Nanobody variants against a bacterial DUF4258 domain-containing protein

Target sequence: MRCREVKFSGHALRRMFERRISVDDVLAVVASGEVITEYPEDAPFPSYLILGFVRSLPIHVVVAKDKLSETCLTITAYPPDPAQWNVDFKTRRTP

Starting nanobody sequence: EVQLVESGGGLVQPGGSLTLSCAASGSSISDLNLAWYRQAPGKKRELVAGIMIADITGYMDSVKGRFTISRDNAKNSVYLQMNSLRAEDTAVYYCAATKWDGGDRFQYWGQGTLVTVSS

This is the structural model for those sequences.
Amino acid sequence: MRCREVKFSGHALRRMFERRISVDDVLAVVASGEVITEYPEDAPFPSYLILGFVRSLPIHVVVAKDKLSETCLTITAYPPDPAQWNVDFKTRRTP
Amino acid sequence: EVQLVESGGGLVQPGGSLTLSCAASGSSISDLNLAWYRQAPGKKRELVAGIMIADITGYMDSVKGRFTISRDNAKNSVYLQMNSLRAEDTAVYYCAATKWDGGDRFQYWGQGTLVTVSS
Repeated sequence: MRCREVKFSGHALRRMFERRISVDDVLAVVASGEVITEYPEDAPFPSYLILGFVRSLPIHVVVAKDKLSETCLTITAYPPDPAQWNVDFKTRRTP
Repeated sequence: EVQLVESGGGLVQPGGSLTLSCAASGSSISDLNLAWYRQAPGKKRELVAGIMIADITGYMDSVKGRFTISRDNAKNSVYLQMNSLRAEDTAVYYCAATKWDGGDRFQYWGQGTLVTVSS
């Protein structure tokens, strides 16, 4: 995903700290990861779920993107739970 | 569980002003992305304005310059200031919140408040 600038809220930084996910981890996933879900109706800007791998571990990053400025705001980041995600980490398990 | 209660709707003349309020409980609004939607009779619900955790705001084109979304974390409330109201602004206005908990995305809705713009 192309971002001219990547910002982090205090909420996102707290969640990243709890999950041992660094700013550099998130930047790598945003730059080189795969967009696996889009939320085009999210307010105020559309949101994207991005899959990447850092140190061979899967990381999901959620960003909102202002398409005009190409500014991306990190909403959250987490390791995908294998109980909720298929082995590709791209599709949710069907109950 | 997040609960949202809208208030401040009513009847107003064209060109008038109105402030909508949305009181949240069950979570701090500092952890939420918040938005106002509206639905006129016979129309689809549409996004009016949103405010993100970092106070980044966005507006639909038809309300830019007339409406202002804001939050007050101490009162756990979100507001929509509506100025220069027009007949086409008549709708039920809904407050909505999005919360992320790990990979889970939760969306919460209030019951709505009616705004009628009529001469």

All structures and binding outcomes described here are computational predictions, not measurements.

(1) With aspartate 104 to threonine and arginine 105 to glutamate, both in CDR3, the binder's predicted affinity falls sharply. In the starting design, Asp104 forms a salt bridge with target Arg92, while Arg105 pairs with target Asp42 and rests against Tyr39. The variant cannot be placed reliably. Repulsion between Glu105 and target Asp42 is a plausible cause, though the mutations are not separated. The starting sequence remains the working design.

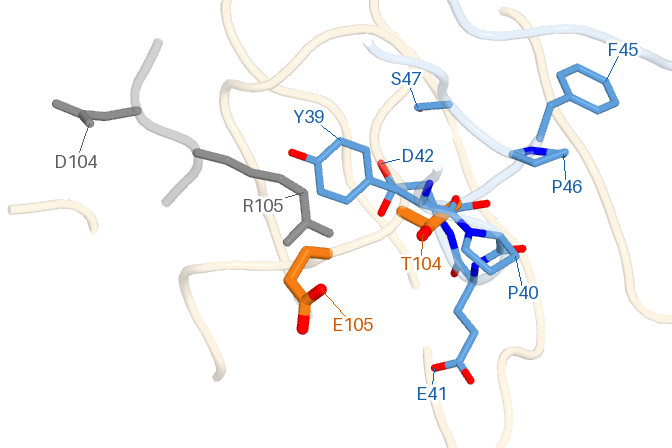
Aspartate 104 to threonine and arginine 105 to glutamate, overlaid on the earlier pose near target Tyr39 and Asp42, with old side chains gray, new ones orange and target residues blue. Throughout, dashed lines are the polar contacts of just the one model drawn; the discussion ignores those that don't recur across predictions.

(2) The predicted outcome of asparagine 33 to leucine and alanine 35 to leucine in CDR1, with glycine 103 to alanine in CDR3, is a large loss of binding. Binder Asn33 and Ala35 originally graze target Ala43, and the Gly103 backbone hydrogen-bonds to target Arg92. No dependable binding mode emerges, perhaps because at least one site cannot accommodate added hydrocarbon.

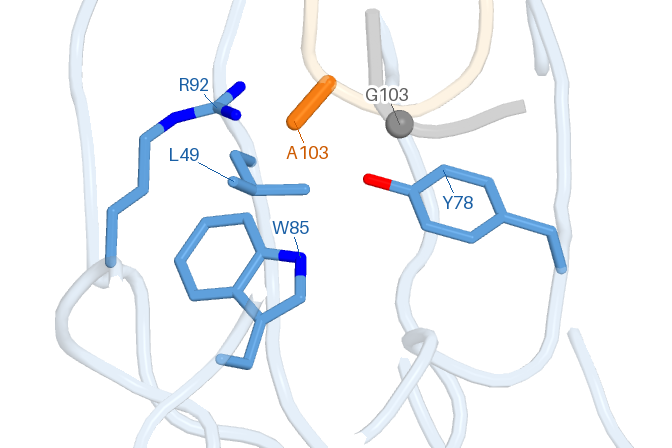
Glycine 103 to alanine, with target Tyr78, Trp85 and Arg92.

(3) Mutate aspartate 104 to leucine in CDR3 and the nanobody is modelled as a weaker binder. Leucine cannot reproduce the salt bridge to target Arg92, and the variant's placement is uncertain. The position may need a polar side chain.

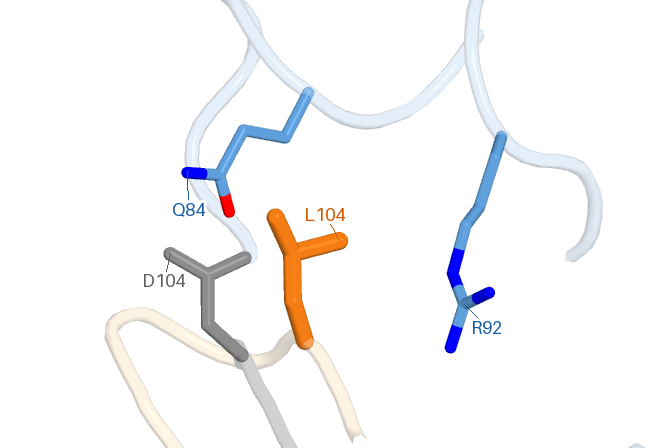
Aspartate 104 to leucine, with target Gln84 and Arg92.

(4) For aspartate 31 to serine in CDR1 and glycine 50 to valine in CDR2, the prediction is much worse binding. Binder Asp31 hydrogen-bonds to target His11 and pairs with Arg14, while Gly50 lies just against target Ala43 and Pro44. The variant's contacts are unresolved, and either lost charge or added bulk could be responsible.

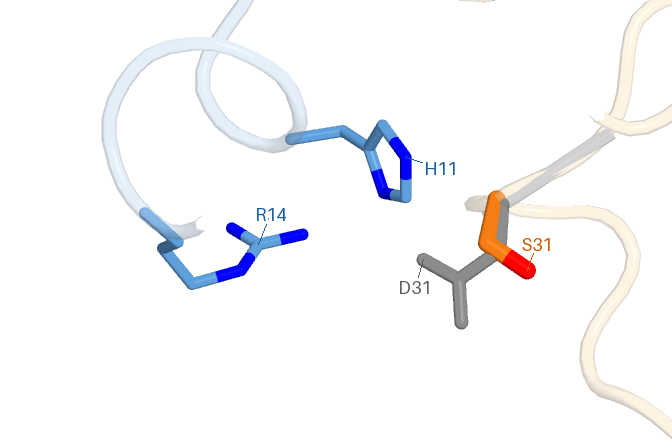
Aspartate 31 to serine, overlaid on the earlier pose near target His11 and Arg14.

(5) Alanine 54 to aspartate in CDR2 and tryptophan 100 to histidine in CDR3 make the binder superior to the working design in predicted binding. His100 preserves tryptophan's packing against target Tyr39, Val62 and Ile75 and adds a hydrogen bond to Asp42. Position 54 eases away from target Leu73, and the binder's Gly103 backbone gains a hydrogen bond to target Tyr78. A smaller, more polar ring may suit this acid-edged hydrophobic patch, although neither mutation is tested alone. Both are carried forward.

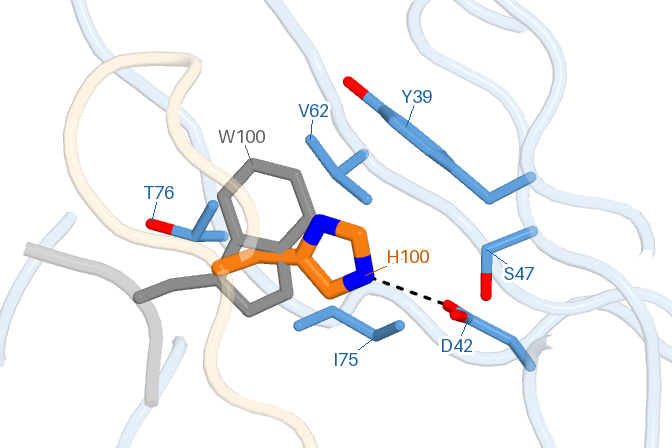
Tryptophan 100 to histidine, with target Tyr39, Asp42, Val62 and Ile75.

(6) With asparagine 33 to arginine, glycine 50 to phenylalanine and aspartate 101 to glutamate, one in each CDR, computed affinity drops steeply. Binder Asn33 lightly contacts target Asp42, Ala43, Ser47 and Ile75, while Gly50 brushes target Pro44 and Asp101 brushes target Arg15. The variant finds no convincing fit, possibly through crowding at positions 33 and 50.

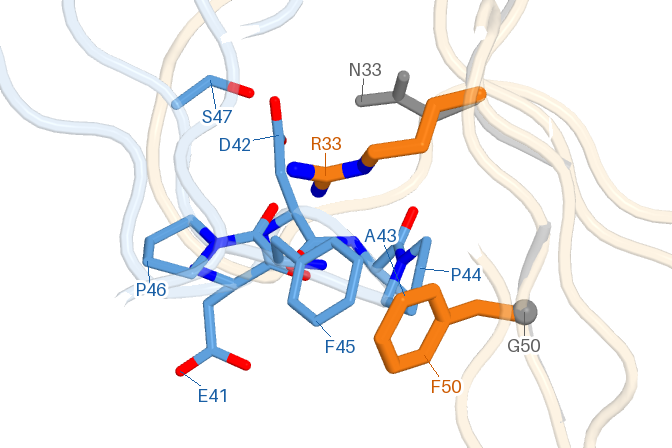
Asparagine 33 to arginine and glycine 50 to phenylalanine, overlaid on the earlier pose along target Glu41 to Ser47.

(7) The outcome of threonine 98 to leucine in CDR3 is no real change in predicted binding. Leucine packs against target Asp42, which threonine scarcely reaches, but hydrocarbon beside a carboxylate presumably offers little. The working design is unchanged.

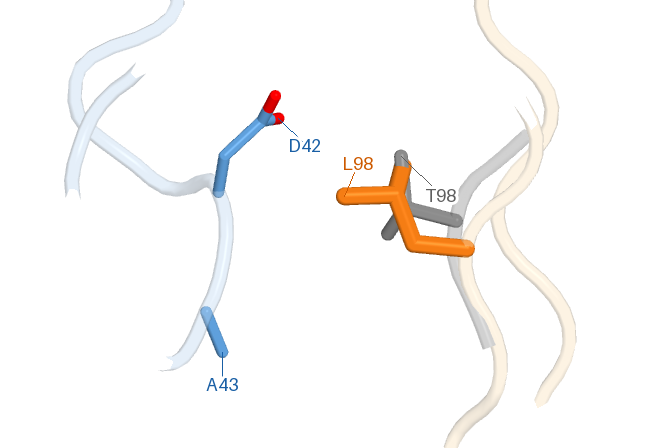
Threonine 98 to leucine, with target Asp42 and Ala43.

(8) Mutate isoleucine 51 to arginine in CDR2 and arginine 105 to tyrosine in CDR3, and the binder is expected to be far weaker. Ile51 has only marginal contact with target Pro44, whereas Arg105 lies against target Tyr39 and pairs with Asp42. The new geometry is uncertain, but losing that salt bridge or disturbing CDR2 with a charge could explain the result.

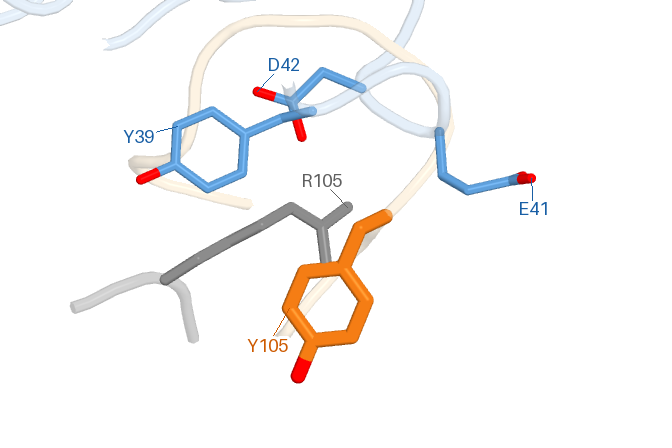
Arginine 105 to tyrosine, overlaid on the earlier pose near target Tyr39 and Asp42.

(9) For asparagine 33 to valine in CDR1, much worse binding is predicted. Although Asn33 only skims target Asp42, Ala43, Ser47 and Ile75, replacing it alone leaves no well-defined complex. Its compact polar amide appears to matter more than these light contacts suggest.

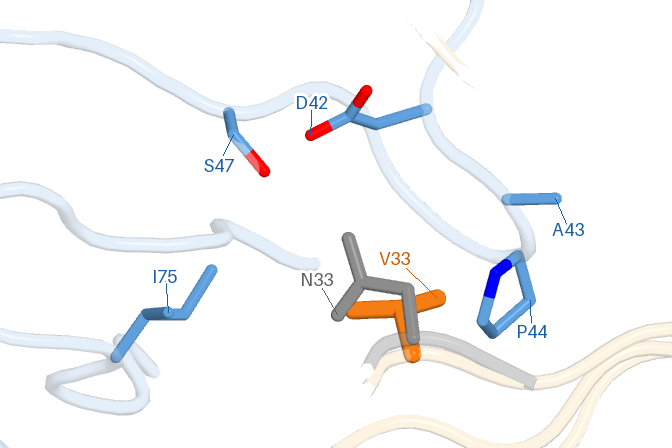
Asparagine 33 to valine, overlaid on the earlier pose near target Ala43, Ser47 and Ile75.

(10) Aspartate 104 to threonine in CDR3 leaves modelled binding on par with the working design and is not adopted. A hydrogen bond to target Arg92 replaces the salt bridge and seems to suffice. This points to Glu105 as the liability in variant 1, although the backgrounds differ.

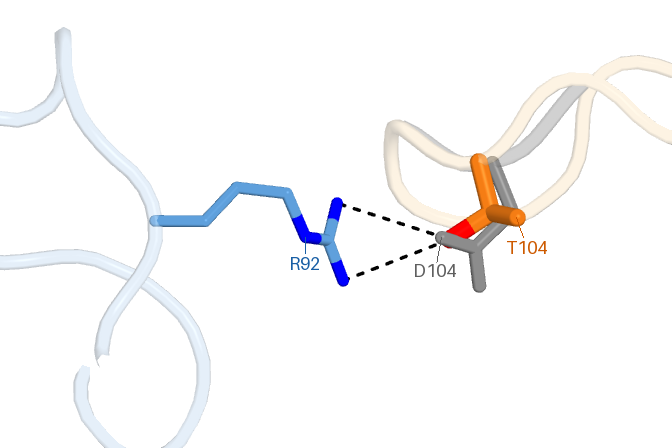
Aspartate 104 to threonine, with target Arg92.

(11) With asparagine 33 to histidine, isoleucine 56 to serine and glycine 102 to aspartate, one per CDR, predicted affinity falls greatly. Binder Ile56 normally rests on target Phe45, and Gly102 grazes target Tyr78, Gln84, Trp85 and Arg92. No new contacts can be assigned with confidence. Replacing the sensitive Asn33 and removing hydrophobic surface at position 56 may both contribute.

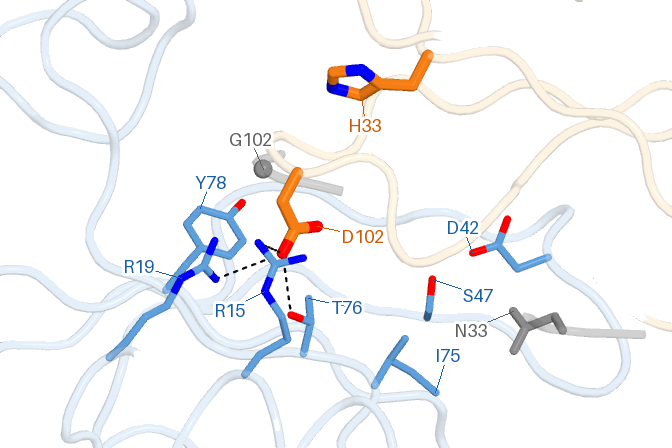
Glycine 102 to aspartate and asparagine 33 to histidine, with target Arg15, Arg19, Asp42 and Tyr78.

(12) The computed outcome of asparagine 33 to arginine in CDR1 and glycine 50 to methionine in CDR2 is a severe loss of binding. Both original residues sit lightly against the target loop spanning Asp42 to Pro44. The variant has no reliable orientation, consistent with too little room there for long side chains.

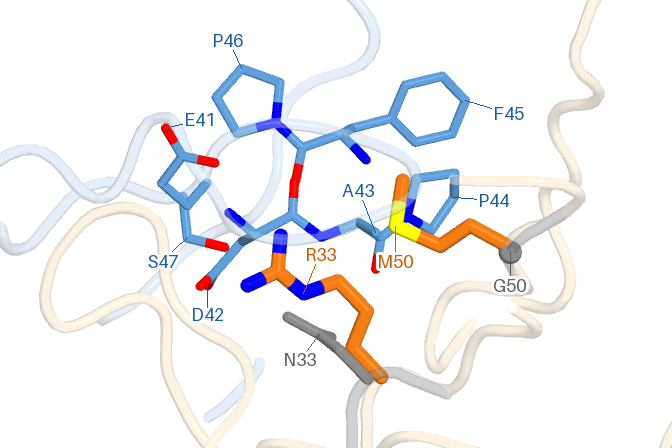
Asparagine 33 to arginine and glycine 50 to methionine, overlaid on the earlier pose along target Glu41 to Ser47.

(13) Mutate isoleucine 53 to phenylalanine in CDR2 and the nanobody is predicted to bind much more strongly. Phe53 retains contact with target Ser9 and Leu73 and extends to Lys7 and Phe8, while binder Asn33 gains a hydrogen bond to the target's Ala43 backbone. The broad ring probably covers these strands more fully than isoleucine does. This variant becomes the working design.

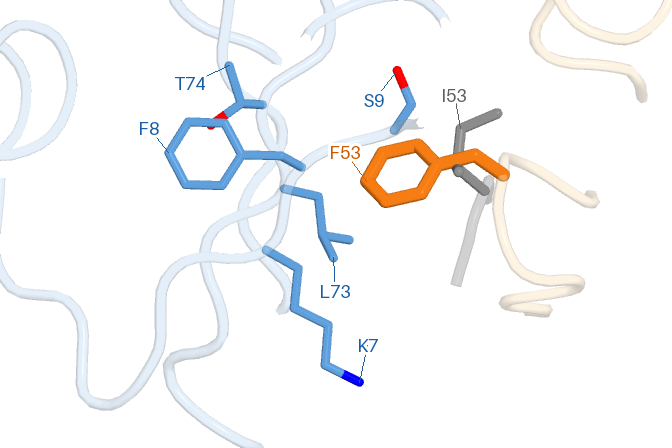
Isoleucine 53 to phenylalanine, with target Lys7, Phe8, Ser9 and Leu73.

(14) For methionine 52 to alanine in CDR2, the expectation is far worse binding. Met52 nestles among target Pro44, Phe45, Ala64 and Leu73, of which alanine keeps only Pro44. The Asn33 hydrogen bond to target Ala43 and the Phe53 contact with target Lys7 also disappear, suggesting that methionine both fills a hydrophobic hollow and steadies its neighbours.

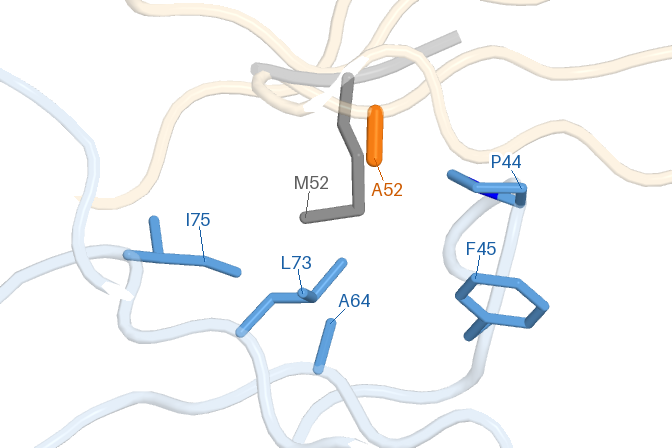
Methionine 52 to alanine, with target Pro44, Phe45, Ala64 and Leu73.

(15) Glycine 58 to lysine in CDR2, with threonine 98 to leucine and aspartate 101 to glutamate in CDR3, makes predicted binding superior to that of the working design. Lys58 lies against target Pro44 and Phe45, where glycine merely brushes Pro44. Leu98 packs against target Asp42, binder Asn33 gains packing against target Pro44, and position 101 has no persistent contact before or after. Since Leu98 alone is neutral in variant 7, lysine's long aliphatic stem is a plausible but unproven source of the gain. All three are carried forward.

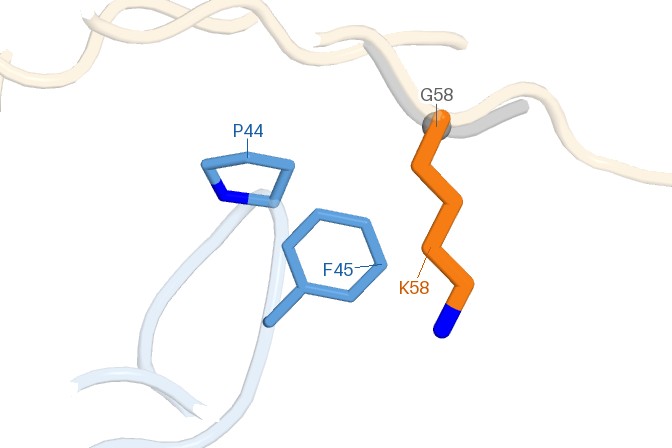
Glycine 58 to lysine, with target Pro44 and Phe45.

(16) With glycine 102 to phenylalanine in CDR3, modelled affinity stays about where it is. Glycine's glancing contacts give way to packing against target Arg19 and Tyr78 and a backbone hydrogen bond to Arg92. These additions do not explain the lack of benefit, and glycine is retained.

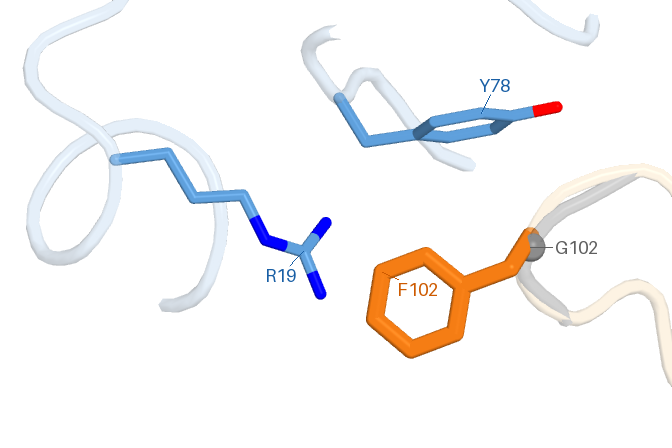
Glycine 102 to phenylalanine, with target Arg19 and Tyr78.

(17) The outcome of aspartate 104 to arginine in CDR3 is no appreciable change in computed binding. The salt bridge is lost, and Arg104 packs against target Arg92 despite their like charges. That packing may offset the repulsion, and a negative charge appears dispensable here. The working design keeps Asp104.

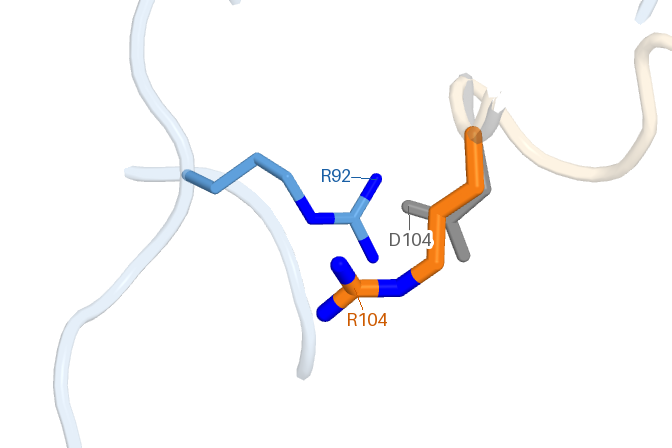
Aspartate 104 to arginine, with target Arg92.

(18) Mutate methionine 52 to alanine, now with Lys58 also in CDR2, and the predicted result is a weaker binder. Position 52 keeps target Pro44 but loses Phe45 and Leu73. Binder Asn33 loses its bond to target Ala43, and Ile56 leaves target Leu73. A new salt bridge from Asp54 to target Lys7 and packing of Phe53 against target Ile75 apparently do not make up the difference.

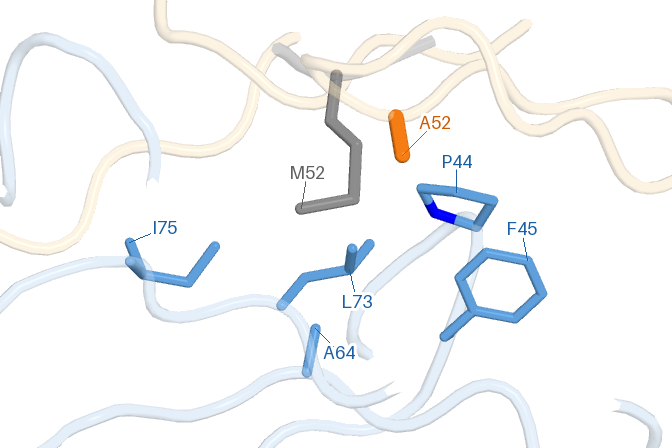
Methionine 52 to alanine, with target Pro44, Phe45, Leu73 and Ile75.

(19) For glycine 50 to tryptophan in CDR2, with histidine 100 to lysine and glycine 103 to aspartate in CDR3, the prediction is much poorer binding. Gly50 adjoins target Pro44, His100 occupies the patch around target Val62, and the Gly103 backbone bonds to target Tyr78 and Arg92. The variant yields no trustworthy arrangement, and crowding, loss of the ring or altered backbone geometry could each contribute.

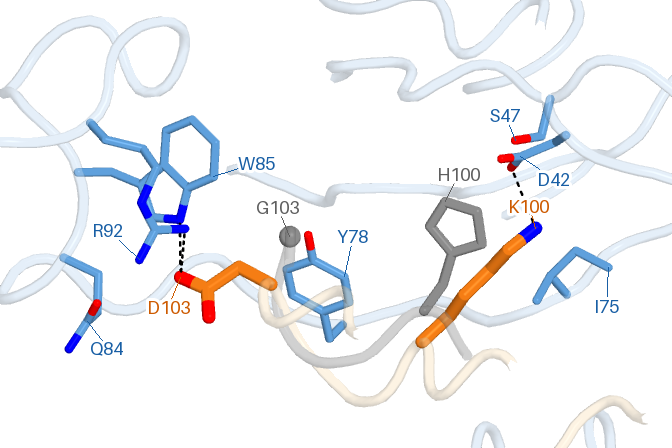
Histidine 100 to lysine and glycine 103 to aspartate, with target Asp42, Ile75, Tyr78 and Arg92.

The best design overall is variant 15, which differs from the start by Phe53, Asp54, Lys58, Leu98, His100 and Glu101. Its interface is confidently modelled, and its predicted binding is far better than that of the starting nanobody.

Final sequence: EVQLVESGGGLVQPGGSLTLSCAASGSSISDLNLAWYRQAPGKKRELVAGIMFDDITKYMDSVKGRFTISRDNAKNSVYLQMNSLRAEDTAVYYCAALKHEGGDRFQYWGQGTLVTVSS

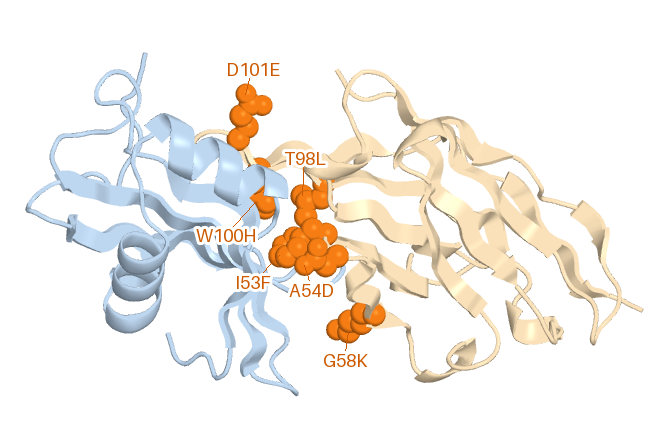
The final complex, with the target pale blue, the binder pale orange and side chains that differ from the start as orange spheres.

The predictions favor a binder that covers target Pro44, Phe45 and Leu73 with CDR2, using a long hydrophobic side chain at 52 and an aromatic ring at 53 that reaches target Lys7 and Phe8. Single mutations support both choices, while Ile56 and Lys58 add packing whose value is less certain. In CDR3, on evidence from combined mutations, they favor histidine at 100 and arginine at 105, both engaging target Tyr39 and Asp42, and glycine at 103 for backbone bonds to target Tyr78 and Arg92. Binder Asp31 against target His11 and framework Leu47 against target Ala43 complete the interface.

Binder position 104 tolerates polar side chains of differing charge, and extra contact at 98 or 102 alone brings no evident benefit. The predictions argue against shortening Met52, placing leucine at 104 or replacing Asn33. More tentatively, they also argue against enlarging Gly50 or Gly103 and against removing the positive charge at 105.